Biochemist: The target is N-alpha-acetyltransferase 40 from Betaproteobacteria: MSTDAFTADTEHADTRPQPPAASRNGAFSLHPILVSDPELEYCLQLAHQNMSPYLERRGEQFSDGRWREFAPHSEFYLIVDDLDLTHAHVGFVSVRHDPDCPLALHIGDVQIEATQQNRGAGSTALQSVEHLAQSRGLSELTLNVFRDNPALRLYERFGFQLIDTQFYKYKMRKTL

The starting minibinder is: MIILPGMKIVENLDDDDYIETDSEEDLKKVKKEFEEVKKEESEKNPELKFDVEMEFFYSEKDGKYYARNRLRVRR

Co-folded model of the target and the binder:
């Protein structure tokens, strides 16, 4: 599962000053898709593009086949910029059940297009997933992140805490 | 951490990742690298206590050696 370095948008998103309110752009919303929808190929291509550098750094290659094998275990949502009608979507997020944390919604992917980064889409996606988990009566969020992914700082600020460490990835959890 | 030459990460959906290798000697390198991970995490988080899990095995079906290592934060 190479979903740990998911959110290029969150690489340094929360370490940068927010622009003044008058200069803010975008309002993002999540739009569900089915794994049988053609938009799943967009999700795969974006995950492939964003994750390949992390995997290649470690001598591995992103596997489209393995990603597709795992996709049916997840629910997928496109991230849409509600204020920019010229761009259909800016990324996606996927969620699934975490069998090791039965009260958690597990975030499998948060992927933002490179040209759409640093606009708050990743943070908004995390907030939306939190609301989704609460609406289902769940009380936790979990995720995995590469230990060298700058998004770790965003997750820490969003309230995630470390619960497991492996060679190159953390598992983190937020209590809602 | 850098994956050593000749080793492969085997990812699982909701389970621990394994390091896969053809060489039993590589398991010693994996153990050494994980000791460094434990040291680094203890220095970053001196207030946390970790339960260490290490598993090494050979799979006759695959003809490969495997390592699984995890630091769990103790509650």

All structures and changes in binding here are computed, with none measured.

What does E41Q do to the binder?

Structural biologist: It is predicted to bind worse, and cannot be placed reliably on the target. The binder's Glu41, in helix 1, forms a salt bridge with target Arg147, rests against Thr165 and Tyr170, and hydrogen-bonds to Tyr170. Glutamine has a similar shape but is neutral, so the missing charge probably matters.

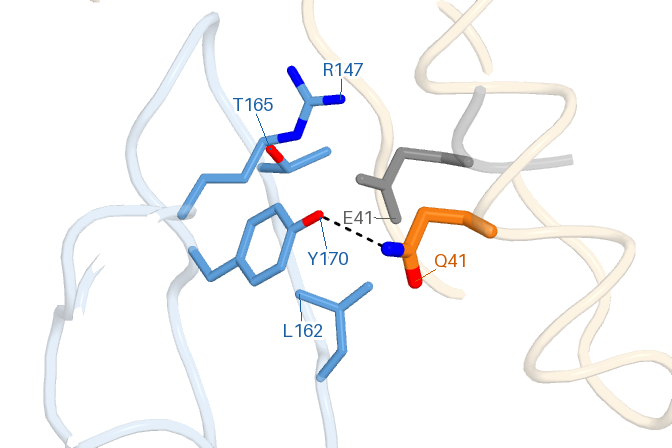
E41Q near target Arg147, Thr165 and Tyr170, with the old side chain gray, the new one orange and target residues blue. Each close-up shows one of several predicted models, with close polar atoms joined by dashes; some don't hold up in repeat predictions, and the text doesn't count them.

Biochemist: What about L13E/D14Y/V30A?

Structural biologist: Predicted binding is essentially unchanged, so the starting design remains the reference. In the binder's loop, Glu13 keeps leucine's contacts with target Phe70 and His73 but loses Arg96, while Tyr14 settles against Pro99, which aspartate only grazes. The binder's smaller Ala30 draws back from target Phe167. Gains and losses may cancel.

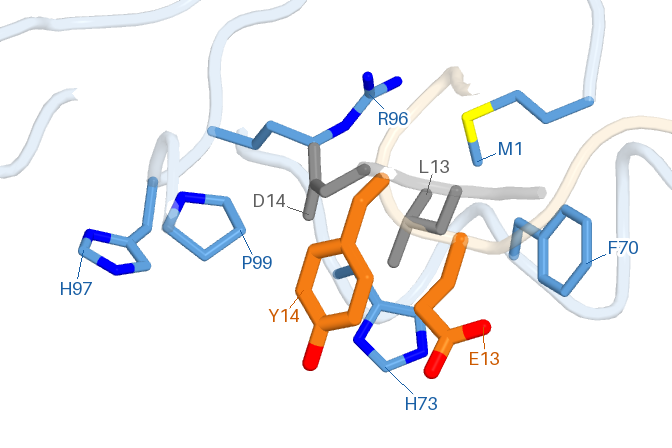
L13E and D14Y near target Phe70, His73, Arg96 and Pro99.

Biochemist: And K8F/K44R/R72K?

Structural biologist: That comes out far behind in the prediction, with no dependable binding mode. In the reference, binder Lys8 skims target Glu60, Lys44 hydrogen-bonds to Tyr170, and Arg72 pairs with Asp164. Any of the substitutions could be responsible.

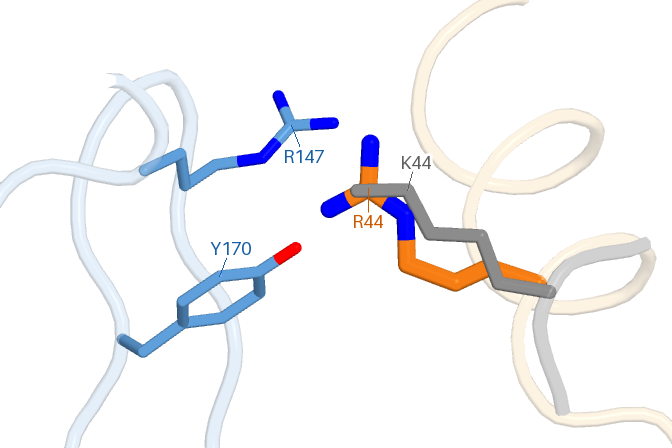
K44R laid onto the reference pose, near target Arg147 and Tyr170.

Biochemist: How does K8H/E40Q/L71H fare?

Structural biologist: The modelled interaction gets much weaker, and its geometry is uncertain. Neutralizing binder Glu40 removes the charge that pairs with target Arg147. Binder Leu71, in strand 4, lies against target Thr165 with their backbones hydrogen-bonded, and a polar ring may fit poorly there. These effects cannot be separated from K8H.

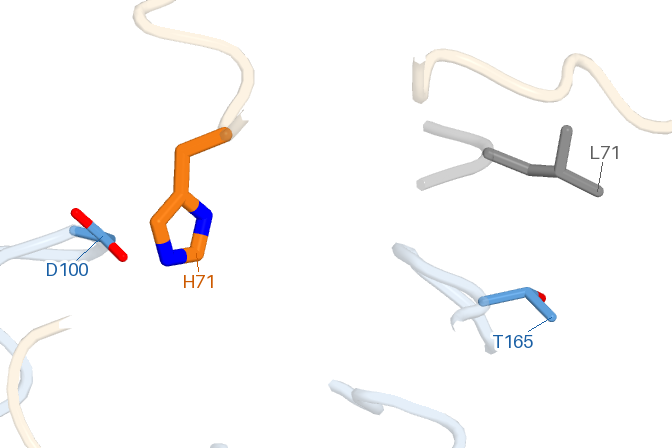
L71H laid onto the reference pose, near target Asp100 and Thr165.

Biochemist: What happens with E41L?

Structural biologist: Predicted binding is reduced. Leucine finds nonpolar contact with target Leu162 and Tyr170, but gives up the Arg147 salt bridge and the Tyr170 hydrogen bond. As with glutamine, this suggests the charge is useful in this pose.

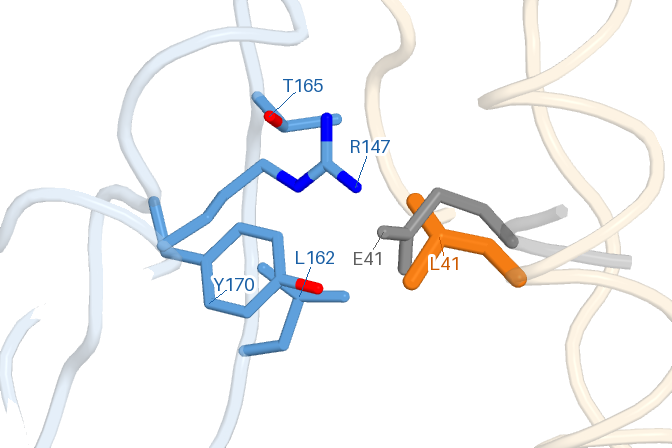
E41L near target Arg147, Leu162 and Tyr170.

Biochemist: And K8Y?

Structural biologist: It is predicted to bind far worse, with no trustworthy placement. Binder Lys8, in strand 1, only brushes target Glu60, so its contacts hardly explain such a loss. A flexible positive side chain may suit that acidic neighbor better than a ring does.

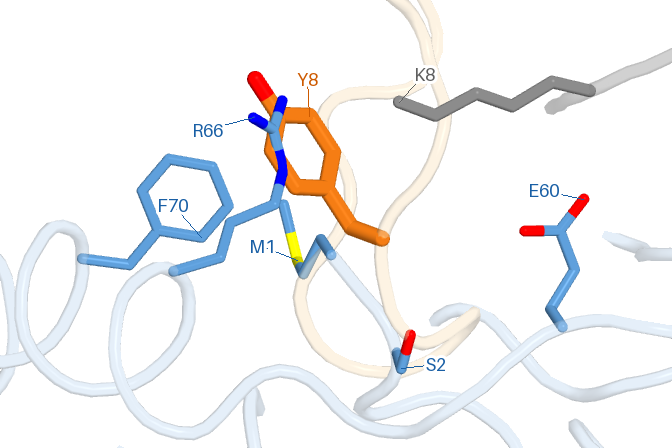
K8Y laid onto the reference pose, near target Glu60, Arg66 and Phe70.

Biochemist: What does D16F/R70K/L71K give?

Structural biologist: A much weaker modelled interaction, again without a settled pose. Binder Asp16 has little contact to lose, but Arg70 forms a salt bridge with target Asp164, and Lys71 would put a charge where leucine meets Thr165. Disturbing strand 4 is a plausible cause, though unproven.

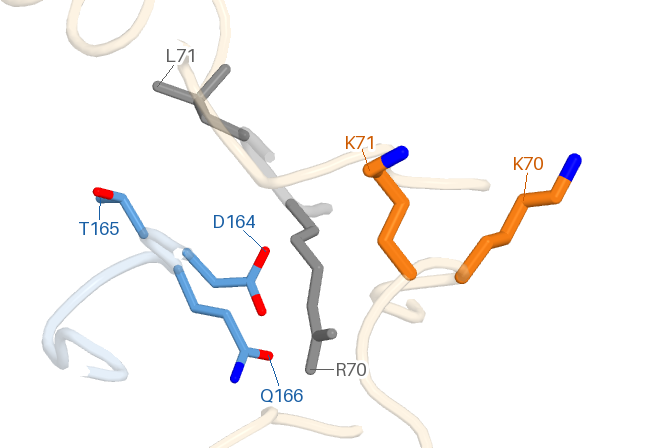
R70K and L71K laid onto the reference pose, near target Asp164, Thr165 and Gln166.

Biochemist: How about F34H?

Structural biologist: It comes out behind in the prediction. From helix 1, binder Phe34 presses against target Gln166 and Phe167, whereas histidine makes no lasting contact. That patch seems to prefer a larger, more hydrophobic ring.

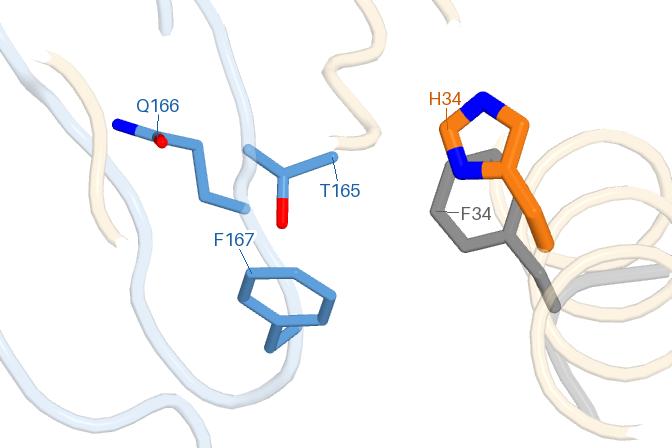
F34H near target Gln166 and Phe167.

Biochemist: And R70F?

Structural biologist: The modelled interaction gets weaker. The new ring touches target Gln166, but arginine's salt bridge and packing with Asp164 disappear. Nonpolar contact apparently cannot replace that charge pairing.

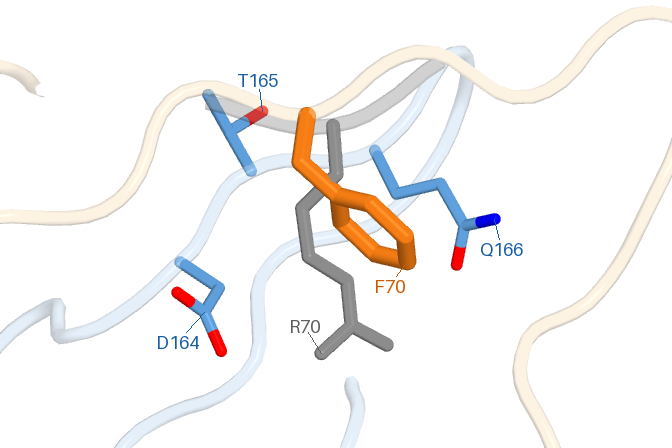
R70F near target Asp164 and Gln166.

Biochemist: What about D14Y/D15G/N69L?

Structural biologist: This design comes out ahead in the prediction and becomes the reference. Binder Tyr14 lies against target Arg96, His97 and Pro99, and its backbone hydrogen-bonds to His106 and Asn144. Where Asp15 has no stable contact, the backbone of Gly15 bonds to target Asn144 and Lys169, perhaps because glycine lets the loop bend more freely. Binder Leu69 keeps asparagine's contact with target Phe167, using a greasier side chain. D14Y also appears in the earlier design with unchanged predicted binding, so it cannot simply take the credit.

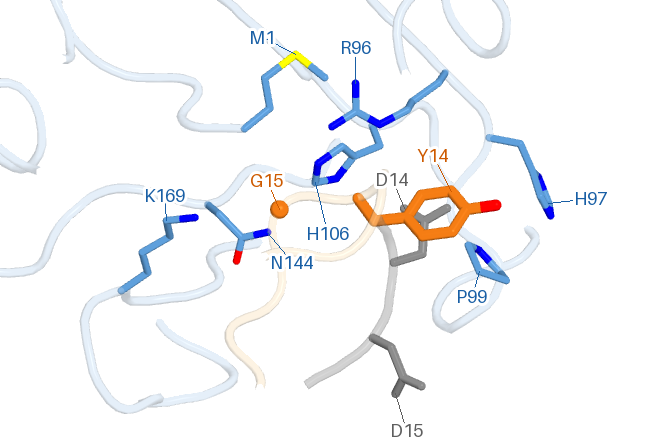
D14Y and D15G near target Arg96, Pro99, Asn144 and Lys169.

Biochemist: On that background, what does K8R/E40P/R70F do?

Structural biologist: Predicted binding is greatly reduced. Binder Arg8 and Pro40 make no persistent contact, and the salt bridge to target Arg147 from position 40 is gone. Proline may also distort helix 1. Binder Phe70 touches target Asp164 but cannot reproduce arginine's ionic pairing with it and Asp100.

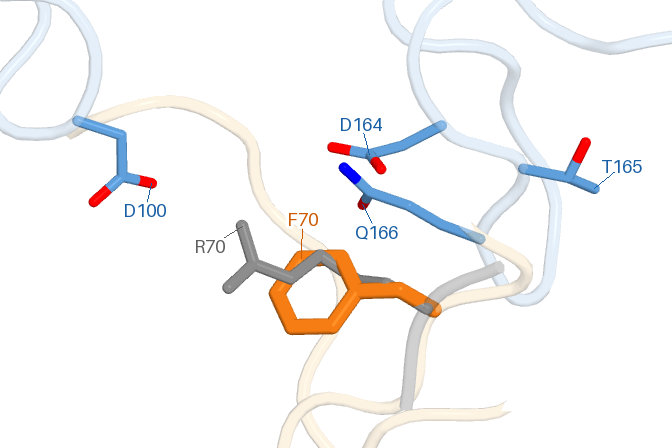
R70F near target Asp100 and Asp164.

Biochemist: And L4P/E11P/V30A?

Structural biologist: It is predicted to bind better, and all its substitutions carry forward. The pose shifts. Binder Glu11 gives up its links to target Met1, Arg66 and Lys169, and Pro11 nestles among Leu55, Arg58, Glu60, Phe146 and Tyr168. A compact, nonpolar ring plausibly suits that partly hydrophobic hollow. Binder Lys8 gains a salt bridge with target Glu60, and Leu13 moves from target Phe70 to Leu55. Binder position 4 stays off the interface and Ala30 only grazes target Phe167, though their contributions are not isolated.

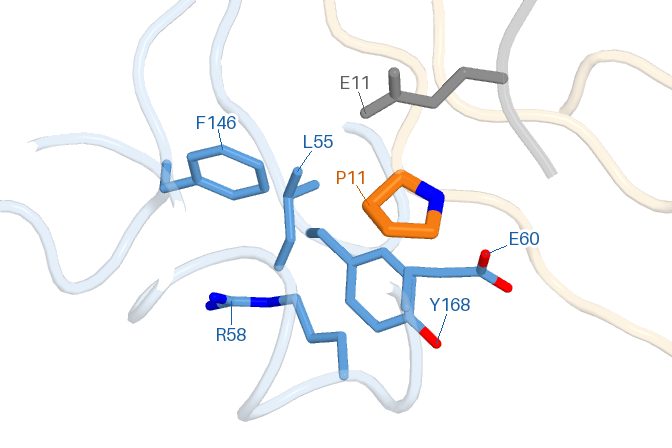
E11P, with the old binder laid onto the new pose, near target Leu55, Phe146 and Tyr168.

Biochemist: How does P11K/D17W/I19F compare?

Structural biologist: It falls far behind in the prediction, and the pose moves again. Binder Lys11 pairs with target Glu60 but loses proline's packing. Binder Asp17 forms a salt bridge with target Lys169 and hydrogen-bonds to the backbone from Phe167 to Lys169. Tryptophan still lies against that loop but loses those bonds. Binder Phe19 contacts target Phe167, as isoleucine does, so the other substitutions look the likelier causes.

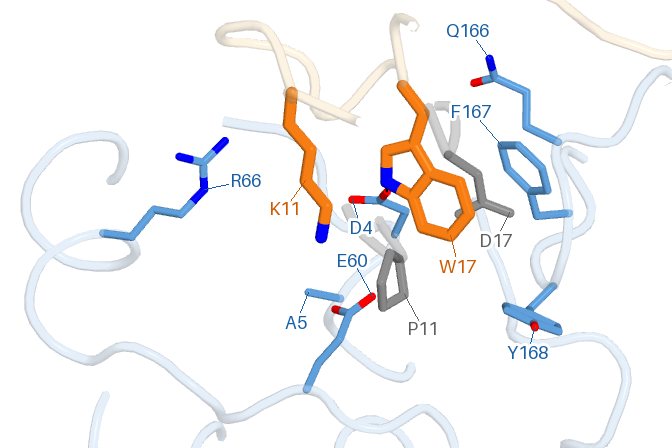
D17W and P11K near target Glu60, Arg66, Gln166 and Tyr168.

Biochemist: What about I19V?

Structural biologist: Predicted binding is improved, making this the reference. Binder Ile19, in strand 2, rests on target Phe167, while the shorter valine scarcely reaches it. The contacts do not explain the gain.

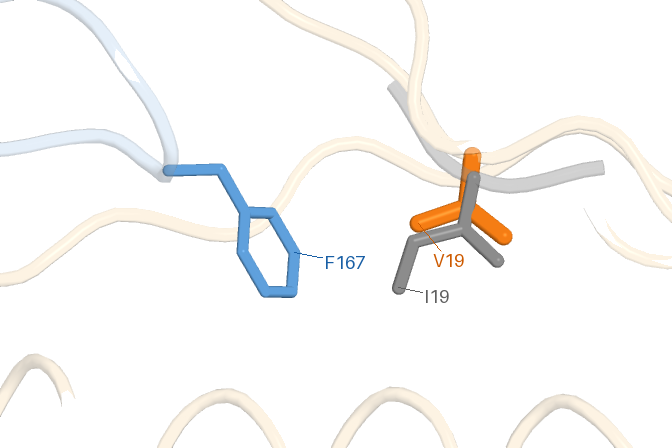
I19V near target Phe167.

Biochemist: And L13E/E20M/N45L?

Structural biologist: The modelled interaction gets far weaker, with no reliable pose. Binder Glu20 and Asn45 have no regular target contacts, but Leu13 now sits among target Met1, Met51, Leu55, Phe62 and Phe146. A charge in that hydrophobic pocket is the likely problem. The earlier design tolerates L13E, but there the residue faces a different surface.

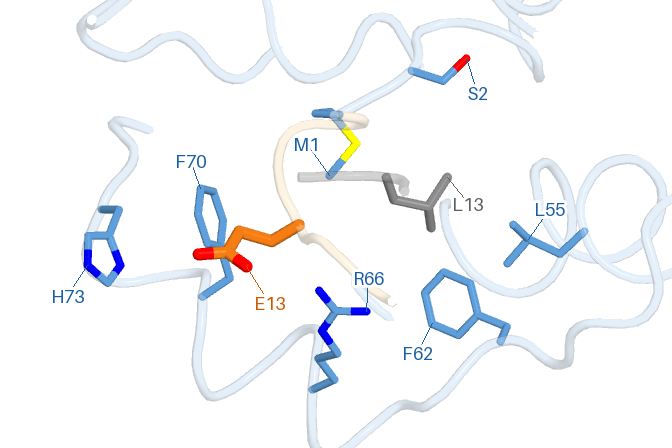
L13E laid onto the reference pose, near target Met1, Leu55 and Phe62.

Biochemist: What does E41Q do on this background?

Structural biologist: Predicted binding is about the same, so the reference stays. Glutamine keeps the packing with target Thr165 and Tyr170 and the Tyr170 hydrogen bond, losing the one to Thr165. Binder Glu41 no longer pairs with target Arg147 here, which may be why its charge is now dispensable.

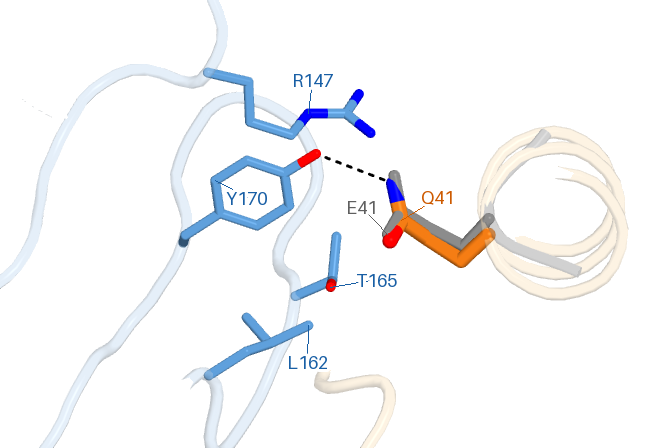
E41Q near target Arg147, Thr165 and Tyr170.

Biochemist: Which design is best overall?

Structural biologist: The one carrying L4P/E11P/D14Y/D15G/I19V/V30A/N69L. It is predicted to bind far better than the start, with a confidently modelled interface: MIIPPGMKIVPNLYGDDYVETDSEEDLKKAKKEFEEVKKEESEKNPELKFDVEMEFFYSEKDGKYYARLRLRVRR

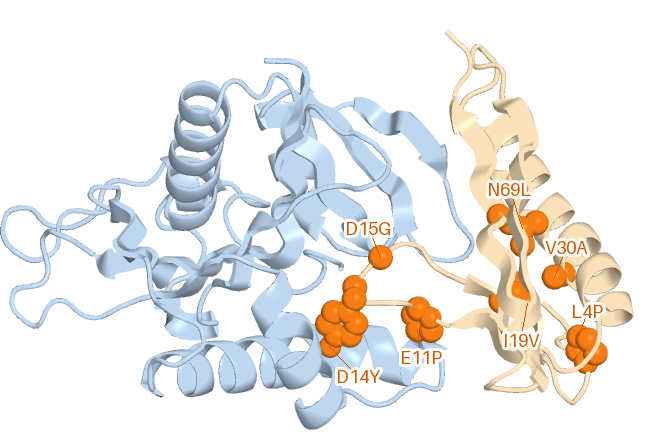
The final complex, with the target pale blue, the binder pale orange and side chains that differ from the start as orange spheres.

Biochemist: So what does this target want from a binder?

Structural biologist: The predictions favor nonpolar side chains at binder positions 11 and 13, here proline and leucine, against the surface around target Leu55 and Phe146. The same binder loop offers Tyr14 to target Trp67 and Phe70, a flexible Gly15 to Lys169, and an acidic Asp17 to Lys169 and the neighboring backbone, though none is tested alone. Target Phe167 suits hydrophobic partners such as binder Phe34 and Leu69, while binder Leu71 and Val73 pair through their backbones with target Thr165 and Ile163.

Around that core, the predictions favor complementary charges: binder Lys8 by target Glu60, Glu40 by Arg147, and Arg70 by Asp100 and Asp164. Binder position 41 appears to need its charge only when it pairs with target Arg147. They argue against rings at binder positions 8 and 70, histidine at 34, and probably charges at 11 and 13 in the final pose.